Student: The target is ADP-ribose 1''-phosphate phosphatase from Wickerhamomyces.

Target sequence: MSINYIKGDLLKLLKSPIQKYILHSCNCLGSWGGGFAYQLSNRYPQARQAYERYCSDNTNTLGTAILIPSDDHKYQIICLFTSMGGGGLQDSPNEILKNTEKALNHLKTKIDEDSEIHMPMINSGIFRTPWEDTTNILQKFNYKYNVYVL

Starting nanobody: QVQLQESGGGLVQAGGSLRLSCAASGRTSSLITMGWFRKAPGKEREFVAAIRVLFGFTYYADSVKGRFAFSRDNAKNTVYLQMNSLKPEDTAVYYCVASEKFSLRYERSSSWSYWGQGTQVTVSS

Here is the predicted structure of the unmutated complex.
């Protein structure tokens, strides 16, 4: 397990034909409307549509993870379902943290435990979760994390 | 455990078509990806195609793109490989494969947990 910090925009810096995992936190309503999710929706409209369809067709997604390939198939987008709604009004920081851990436990059944992951600082923006609390959860798993900080 | 059974192999003339089937049984609800590999005499096992159970996203080896189409019947836990415009170079034993985990190295045979017994495809000129 390692946490490496990279200064810069993930989608600008992650440019290579090498297949990679991109991880982000998302809601169960099917809304990629803010932050990093908004960037993904603009860049990968087919991946956005798959996420929206999944949320429409499925209930009880909170605390789970799915993998959606990017439109060019160069990346696998890991969607952690950490919040019920967009904007965080019904999701406390403690609930978001608990669901982040649950979703990462679910992800552990779907990919190799030593996988390299590229991600923004999840949970720290609109959900007002201190980044340290998220890193305490990340450290419970054996992934190689590359965290992109603007 | 998961068991995989291939069918639909046979002899076909160059330019012809075959449809391979793979039926999965056992603990199939945990599968997230299925695929096909092939082994020709004197060659190593070669990735042919993969399909994601969720949403049905497909991946193909460059040598078969545009000629082969991979699909899944969700109701029957069965996947199909439609092989069109067959060439003598497609002659091989075709293996159905499956995994409970996704791997970025899905073109490697070591990335797959379950293997069928194989079905022979022979393409004559």
């Amino acid at each position: 397990m390692s946490i490496n910090y990279i200064k810069g925009d993930l989608l600008k810096l992650l440019k290579s034909p090498i297949q990679k995992y991109i991880l982000h936190s998302c809601n169960c309503l099917g809304s990629w409307g803010g932050g990093f999710a908004y960037q993904l929706s603009n860049r990968y409209p087919q991946a956005r549509q798959a996420y929206e369809r999944y949320c429409s067709d499925n209930t009880n997604t909170l605390g789970t993870a799915i993998l959606i390939p990017s439109d060019d198939h160069k990346y696998q987008i890991i969607c952690l379902f950490t919040s019920m709604g967009g904007g965080g009004l019904q999701d406390s920081p403690n609930e978001i943290l608990k669901n982040t851990e649950k979703a990462l436990n679910h992800l552990k059944t779907k990919i190799d435990e030593d996988s390299e992951i590229h991600m923004p600082m999840i949970n720290s923006g609109i959900f007002r979760t201190p980044w340290e609390d998220t890193t305490n959860i990340l450290q419970k798993f054996n992934y190689k994390y590359n965290v992109y900080v603007l | 455990q998961v068991q995989l059974q291939e069918s639909g192999g046979g002899l076909v003339q160059a330019g012809g078509s075959l449809r391979l089937s793979c039926a999965a049984s056992g603990r199939t609800s945990s599968l997230i990806t299925m695929g096909w590999f092939r082994k020709a005499p004197g060659k190593e096992r070669e990735f042919v195609a993969a399909i994601r159970v969720l949403f049905g996203f497909t991946y193909y080896a460059d040598s078969v793109k545009g000629r082969f189409a991979f699909s899944r019947d969700n109701a029957k836990n069965t996947v199909y490989l439609q092989m069109n415009s067959l060439k003598p170079e497609d002659t091989a034993v075709y293996y159905c494969v499956a995994s409970e985990k996704f791997s970025l190295r899905y073109e490697r045979s070591s990335s797959w947990s379950y293997w069928g017994q194989g079905t022979q495809v022979t393409v004559s000129s």

Tutor: Every structure and binding outcome here comes from prediction, not measurement.

Student: Numbering each chain sequentially, the first edit is I32F in CDR1, where isoleucine rests against target K110. Would it change predicted binding?

Tutor: Yes, it is predicted to be much weaker. F32 still meets K110, while binder L54 loses target I66. The rigid ring may fit poorly, but the contacts say little about why.

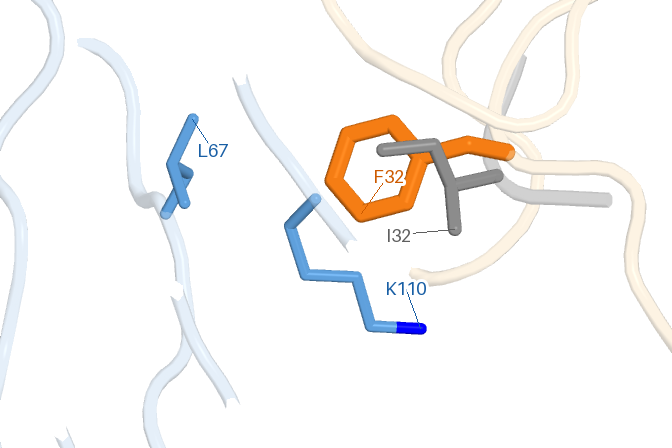
I32F near target L67 and K110, with old side chains gray, new ones orange and target residues blue. The close-ups each come from a single predicted structure, whose polar contacts are dashed; the text counts only contacts that most of the models share.

Student: Next come F57W, S103P and L104Q. F57 touches target P69, S103 grazes Y21 and D112, and L104 lies against Q19, K20, Y21 and Q76. Stronger or weaker than the incumbent, our best design so far?

Tutor: Far weaker in prediction, with no reliable pose. Proline could distort CDR3 and glutamine sacrifices a nonpolar contact, but the edits cannot be separated.

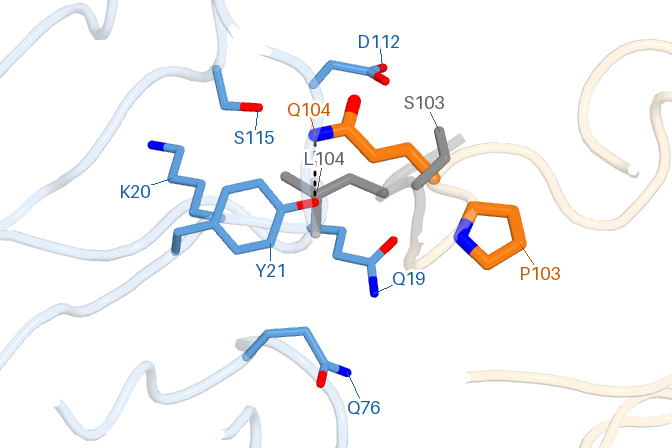
L104Q and S103P near target Q19, K20, Y21 and Q76.

Student: What is the impact of F57P, F102D and L104N? F102 contacts target Y21, L67 and Q76, and makes a backbone hydrogen bond with K110.

Tutor: Predicted binding falls sharply, and the placement is uncertain. Removing three hydrophobic side chains together probably strips away too much buried surface.

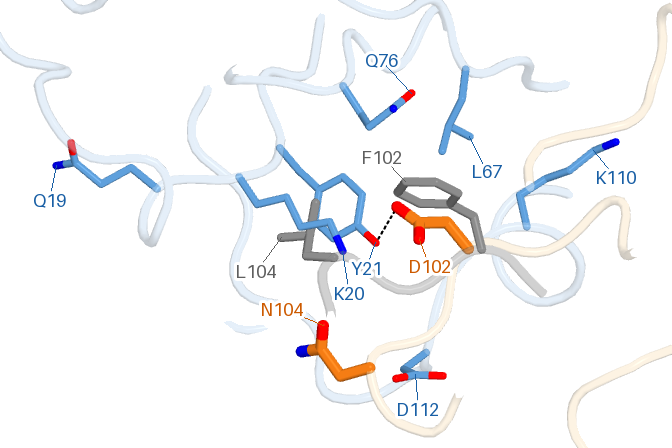
F102D and L104N near target Y21, L67, Q76 and K110.

Student: How should T33I rank? This CDR1 threonine has no consistent target contact.

Tutor: Above the incumbent in predicted binding, so it is kept. I33 makes no consistent contact either, though binder F55 gains target R53 and binder L54 loses target I66. The benefit may be indirect, through loop support.

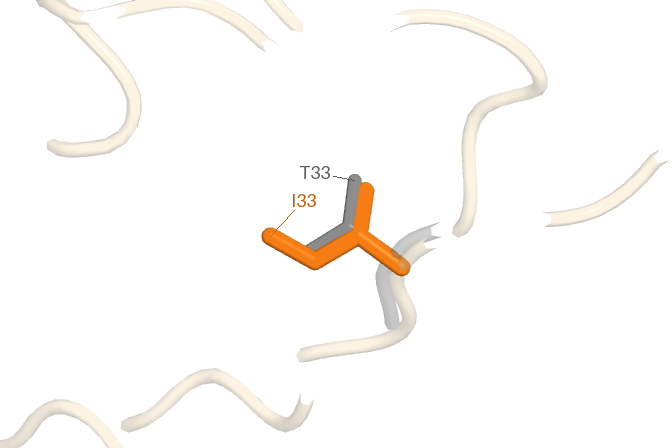
T33I, with no target residue close enough to draw.

Student: What's the verdict on R52L, L54W and S103Y? R52 hydrogen-bonds to target Q76 and the L67 backbone, L54 touches target Y54, and S103 brushes Y21.

Tutor: Unfavourable, with far weaker predicted binding and no dependable pose. The two large new rings might crowd the interface, though neither is tested alone.

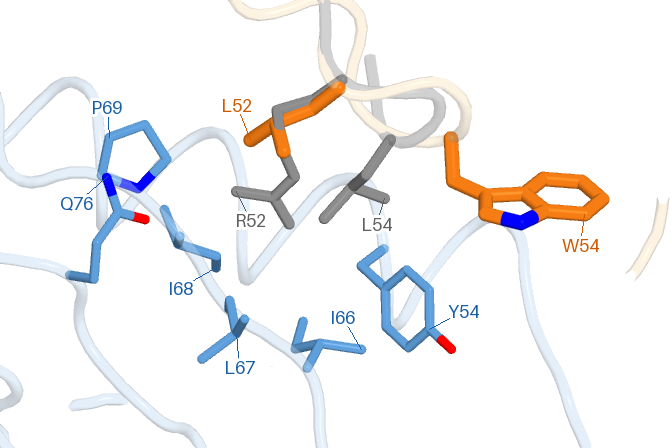
L54W and R52L near target Y54, L67 and Q76, overlaid on the earlier design's pose.

Student: Would I32Y, R52E and F55L change binding? I32 now only grazes target K110, R52 has those same hydrogen bonds, and F55 contacts target A50, R53 and Y54.

Tutor: Yes, binding is predicted to strengthen, and all three stay. Y32 meets target L67 and K110, L55 meets Y54 and I66, and E52 has no stable partner. Binder F57 gains target A50 and I68, and Y59 gains P69, while L54 leaves target Y54.

This repacking may outweigh the lost hydrogen bonds. Since phenylalanine alone fared badly at 32, tyrosine's hydroxyl or the accompanying edits may matter.

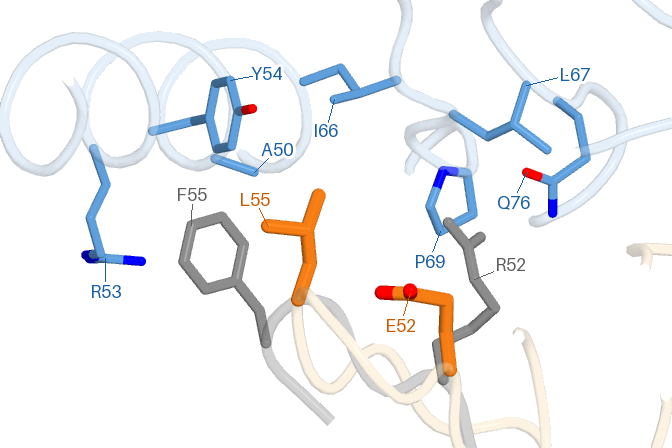
F55L and R52E near target Y54, I66, L67 and Q76.

Student: Is L104Y stronger or weaker? The leucine sits among target Q19, K20, Y21 and Q76.

Tutor: Much weaker, by prediction. Tyrosine keeps only K20 and Y21, and binder Y59 loses target P69. The site seems to suit a compact, branched hydrophobe better than a long, flat ring.

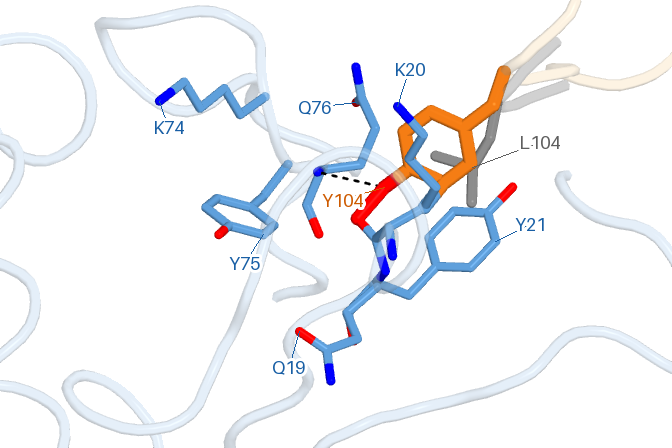
L104Y near target Q19, K20, Y21 and Q76.

Student: What do Y32H, Y59R and S103G do? Y32 lies against target L67 and K110, Y59 contacts P69 and H73 and hydrogen-bonds to Q76, and S103 skims Y21.

Tutor: Predicted binding drops steeply, without a trustworthy pose. Losing two tyrosine surfaces could contribute, as could glycine loosening CDR3.

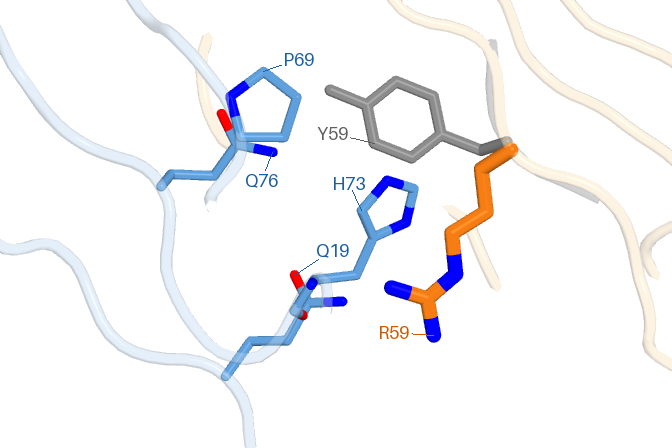
Y59R near target P69, H73 and Q76, overlaid on the earlier design's pose.

Student: Where do Y32M, F102E and Y106V rank together? Y32 and F102 both touch target L67 and K110, and Y106 hydrogen-bonds to Q19.

Tutor: Far below the incumbent in predicted binding, with no settled pose. A carboxylate beside target Y21 and L67 would be costly to bury, which is one plausible cause.

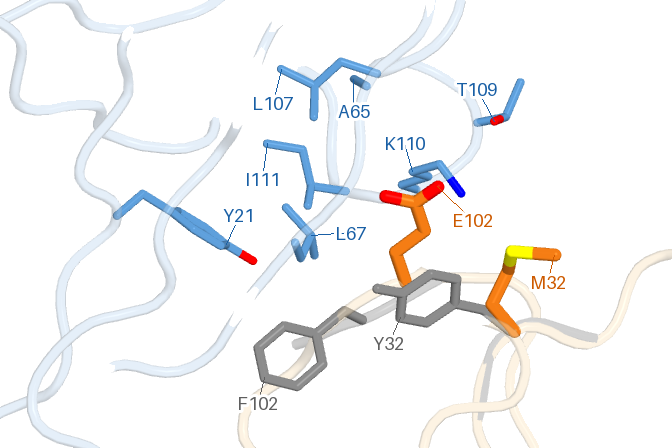
F102E and Y32M near target Y21, L67 and K110, overlaid on the earlier design's pose.

Student: And the verdict on Y32K, F57Y and F102V? Y32 and F102 have those same partners, and F57 covers target A50, I68 and P69.

Tutor: Strongly unfavourable in prediction. K32 merely brushes target T109 and K110, and Y57 retains only P69. V102 keeps L67 and the K110 backbone bond and adds a backbone bond with Y21, but loses its packing against Y21 and Q76. Binder L55 and Y59 also lose contacts. Backbone bonds apparently cannot offset so much lost packing.

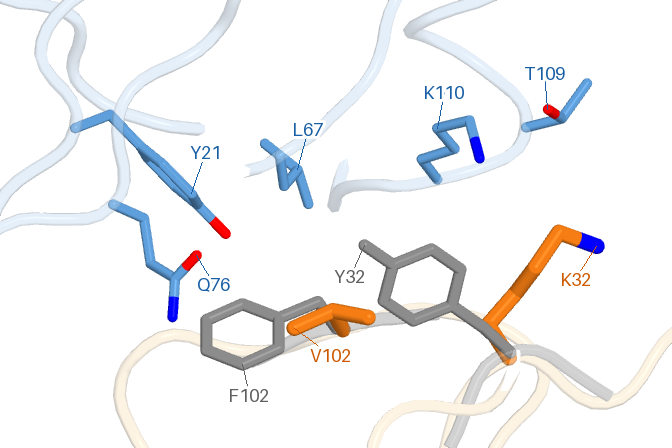
F102V and Y32K near target Y21, L67 and K110.

Student: Would Y32D, S103N and L104W alter binding? They replace the tyrosine on target L67 and K110, the serine grazing Y21, and the leucine on Q19, K20, Y21 and Q76.

Tutor: Yes, it is predicted to be far weaker, with no reliable placement. Tryptophan may be too bulky where tyrosine already fared poorly, and aspartate offers L67 little nonpolar surface.

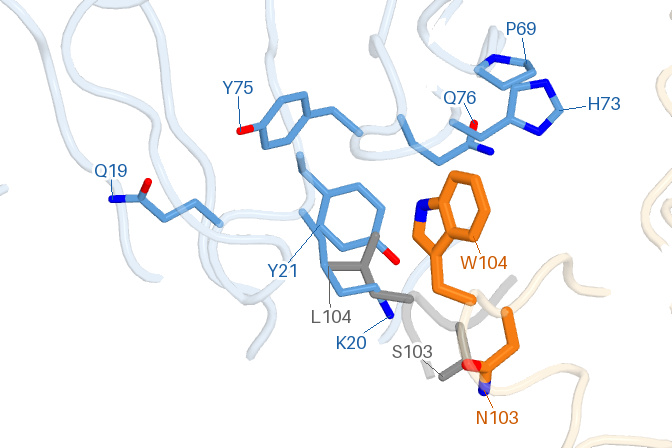
L104W and S103N near target Q19, K20, Y21 and Q76.

Student: Is F57L stronger or weaker? This CDR2 ring spans target A50, I68 and P69.

Tutor: Weaker, as modelled. Leucine reaches only I68, although binder L54 gains target Y54 and binder L55 gains target I68. The broader ring probably bridges this nonpolar patch better.

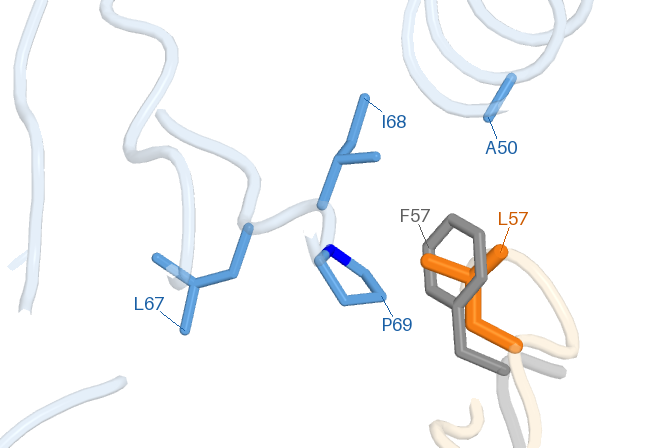
F57L near target A50, I68 and P69.

Student: What is the effect of Y59H? The tyrosine contacts target P69 and H73 and hydrogen-bonds to Q76.

Tutor: Predicted binding decreases. Histidine only brushes all three, probably because it is too short to supply both the packing and the hydrogen bond.

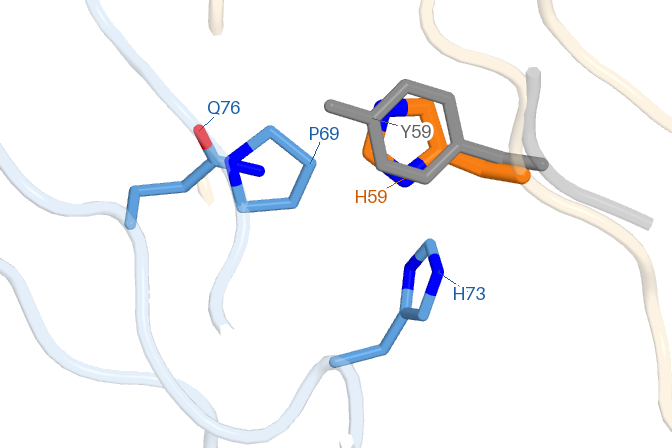
Y59H near target P69, H73 and Q76.

Student: How does E100L rank? This CDR3 glutamate scarcely reaches target T109.

Tutor: About level in predicted binding, so the incumbent stays. Leucine makes the same marginal contact, suggesting that neither charge nor hydrophobicity matters much here.

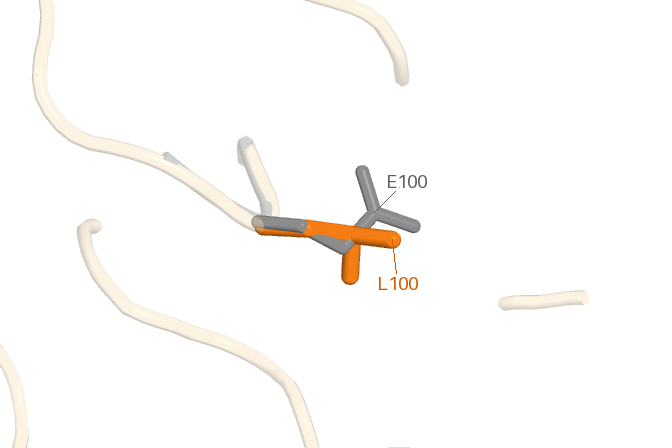
E100L, with no target residue close enough to draw.

Student: What's the verdict on Y59T, K101W and F102E? Y59 and F102 hold their earlier contacts, while K101 lies along target T109, K110 and I111 and hydrogen-bonds to the K108 backbone.

Tutor: Unfavourable: predicted binding is far weaker and the pose unresolved. Three well-connected residues change together, probably disrupting both CDR2 and CDR3 contacts.

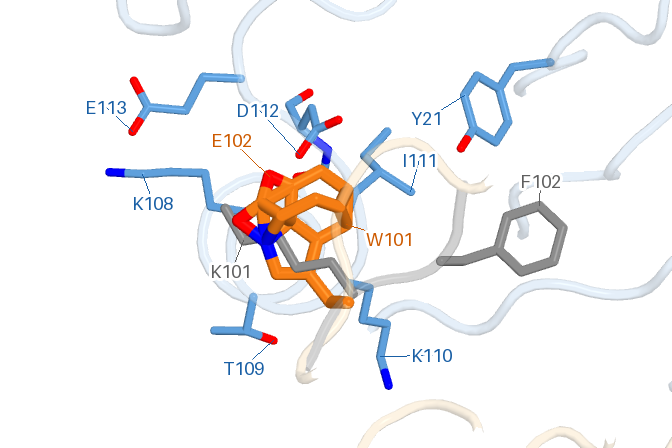
K101W and F102E near target Y21, K108 and K110, overlaid on the earlier design's pose.

Student: Would L54E, S99A and E107A make a difference? None of these binder residues currently has a consistent target contact.

Tutor: Yes, predicted binding is stronger, and all three are carried forward. E54 forms a salt bridge with target K110, while neither alanine engages the target consistently. Pairing a previously idle position with a positive charge is a plausible explanation, though the alanines could contribute indirectly.

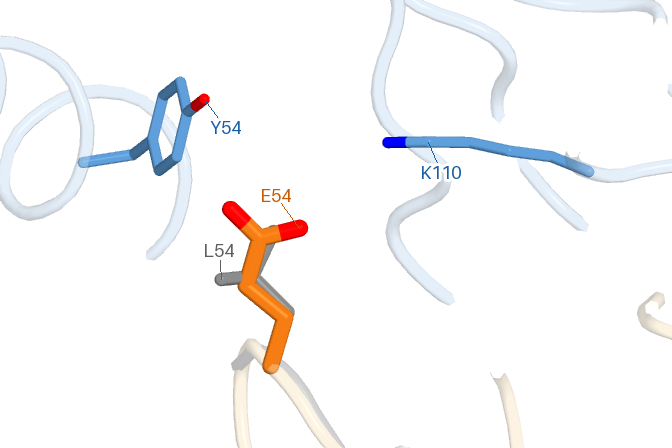
L54E near target Y54 and K110.

Student: Is L55T stronger or weaker? The leucine rests on target Y54 and I66.

Tutor: Far weaker in prediction. Threonine holds neither contact, and binder L104 loses target Q76, although binder E52 gains a hydrogen bond to it. A short, polar side chain probably cannot cover this hydrophobic patch.

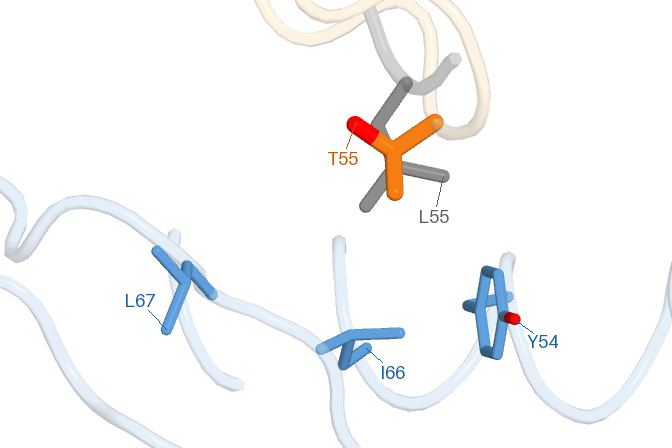
L55T near target Y54, I66 and L67.

Student: What is the impact of Y59E, replacing the tyrosine that meets target P69, H73 and Q76?

Tutor: Predicted binding decreases. Glutamate hydrogen-bonds to H73 and Q76 and still rests against H73, but loses P69. As with histidine, weaker packing on that proline may be the cost, which an extra hydrogen bond does not repay.

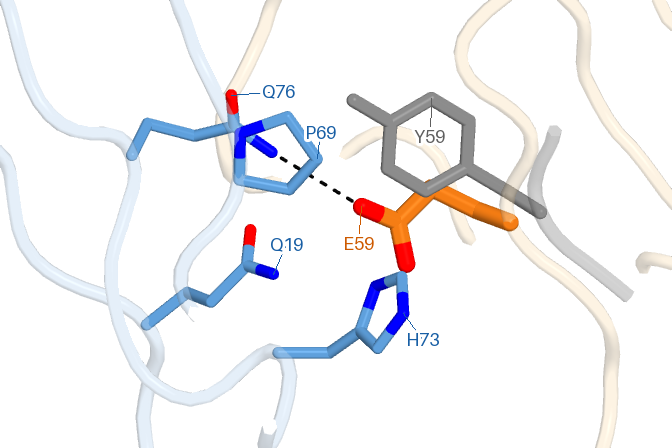
Y59E near target P69, H73 and Q76.

Student: Which design comes out best overall?

Tutor: The one carrying I32Y, T33I, R52E, L54E, F55L, S99A and E107A. It is predicted to bind far better than the start, with a confidently modelled interface.

Final sequence: QVQLQESGGGLVQAGGSLRLSCAASGRTSSLYIMGWFRKAPGKEREFVAAIEVELGFTYYADSVKGRFAFSRDNAKNTVYLQMNSLKPEDTAVYYCVAAEKFSLRYARSSSWSYWGQGTQVTVSS

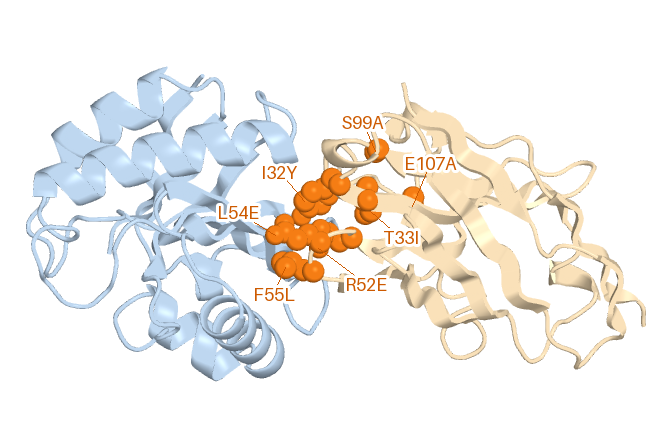
The final complex, with the target pale blue, the binder pale orange and changed side chains as orange spheres.

Student: So what does this target want from a binder?

Tutor: The predictions favor well-fitted hydrophobic packing with a few polar partners. In CDR2, that means leucine at 55 against target Y54 and I66, phenylalanine at 57 across A50, I68 and P69, and tyrosine at 59 to touch P69 while bonding to Q76. In CDR3, they favor leucine at 104 against target Q19, K20, Y21 and Q76.

The best design also uses F102 on target Y21 and L67, K101 along K108 to I111, Y32 on L67 and K110, and E54 paired with K110, although those choices are supported only by combined edits.

The predictions argue against large rings at 104, a short polar residue at 55, smaller side chains at 57 or 59, and acids at 102, the last seen only in combinations. Extra hydrogen bonds do not appear to compensate for lost packing.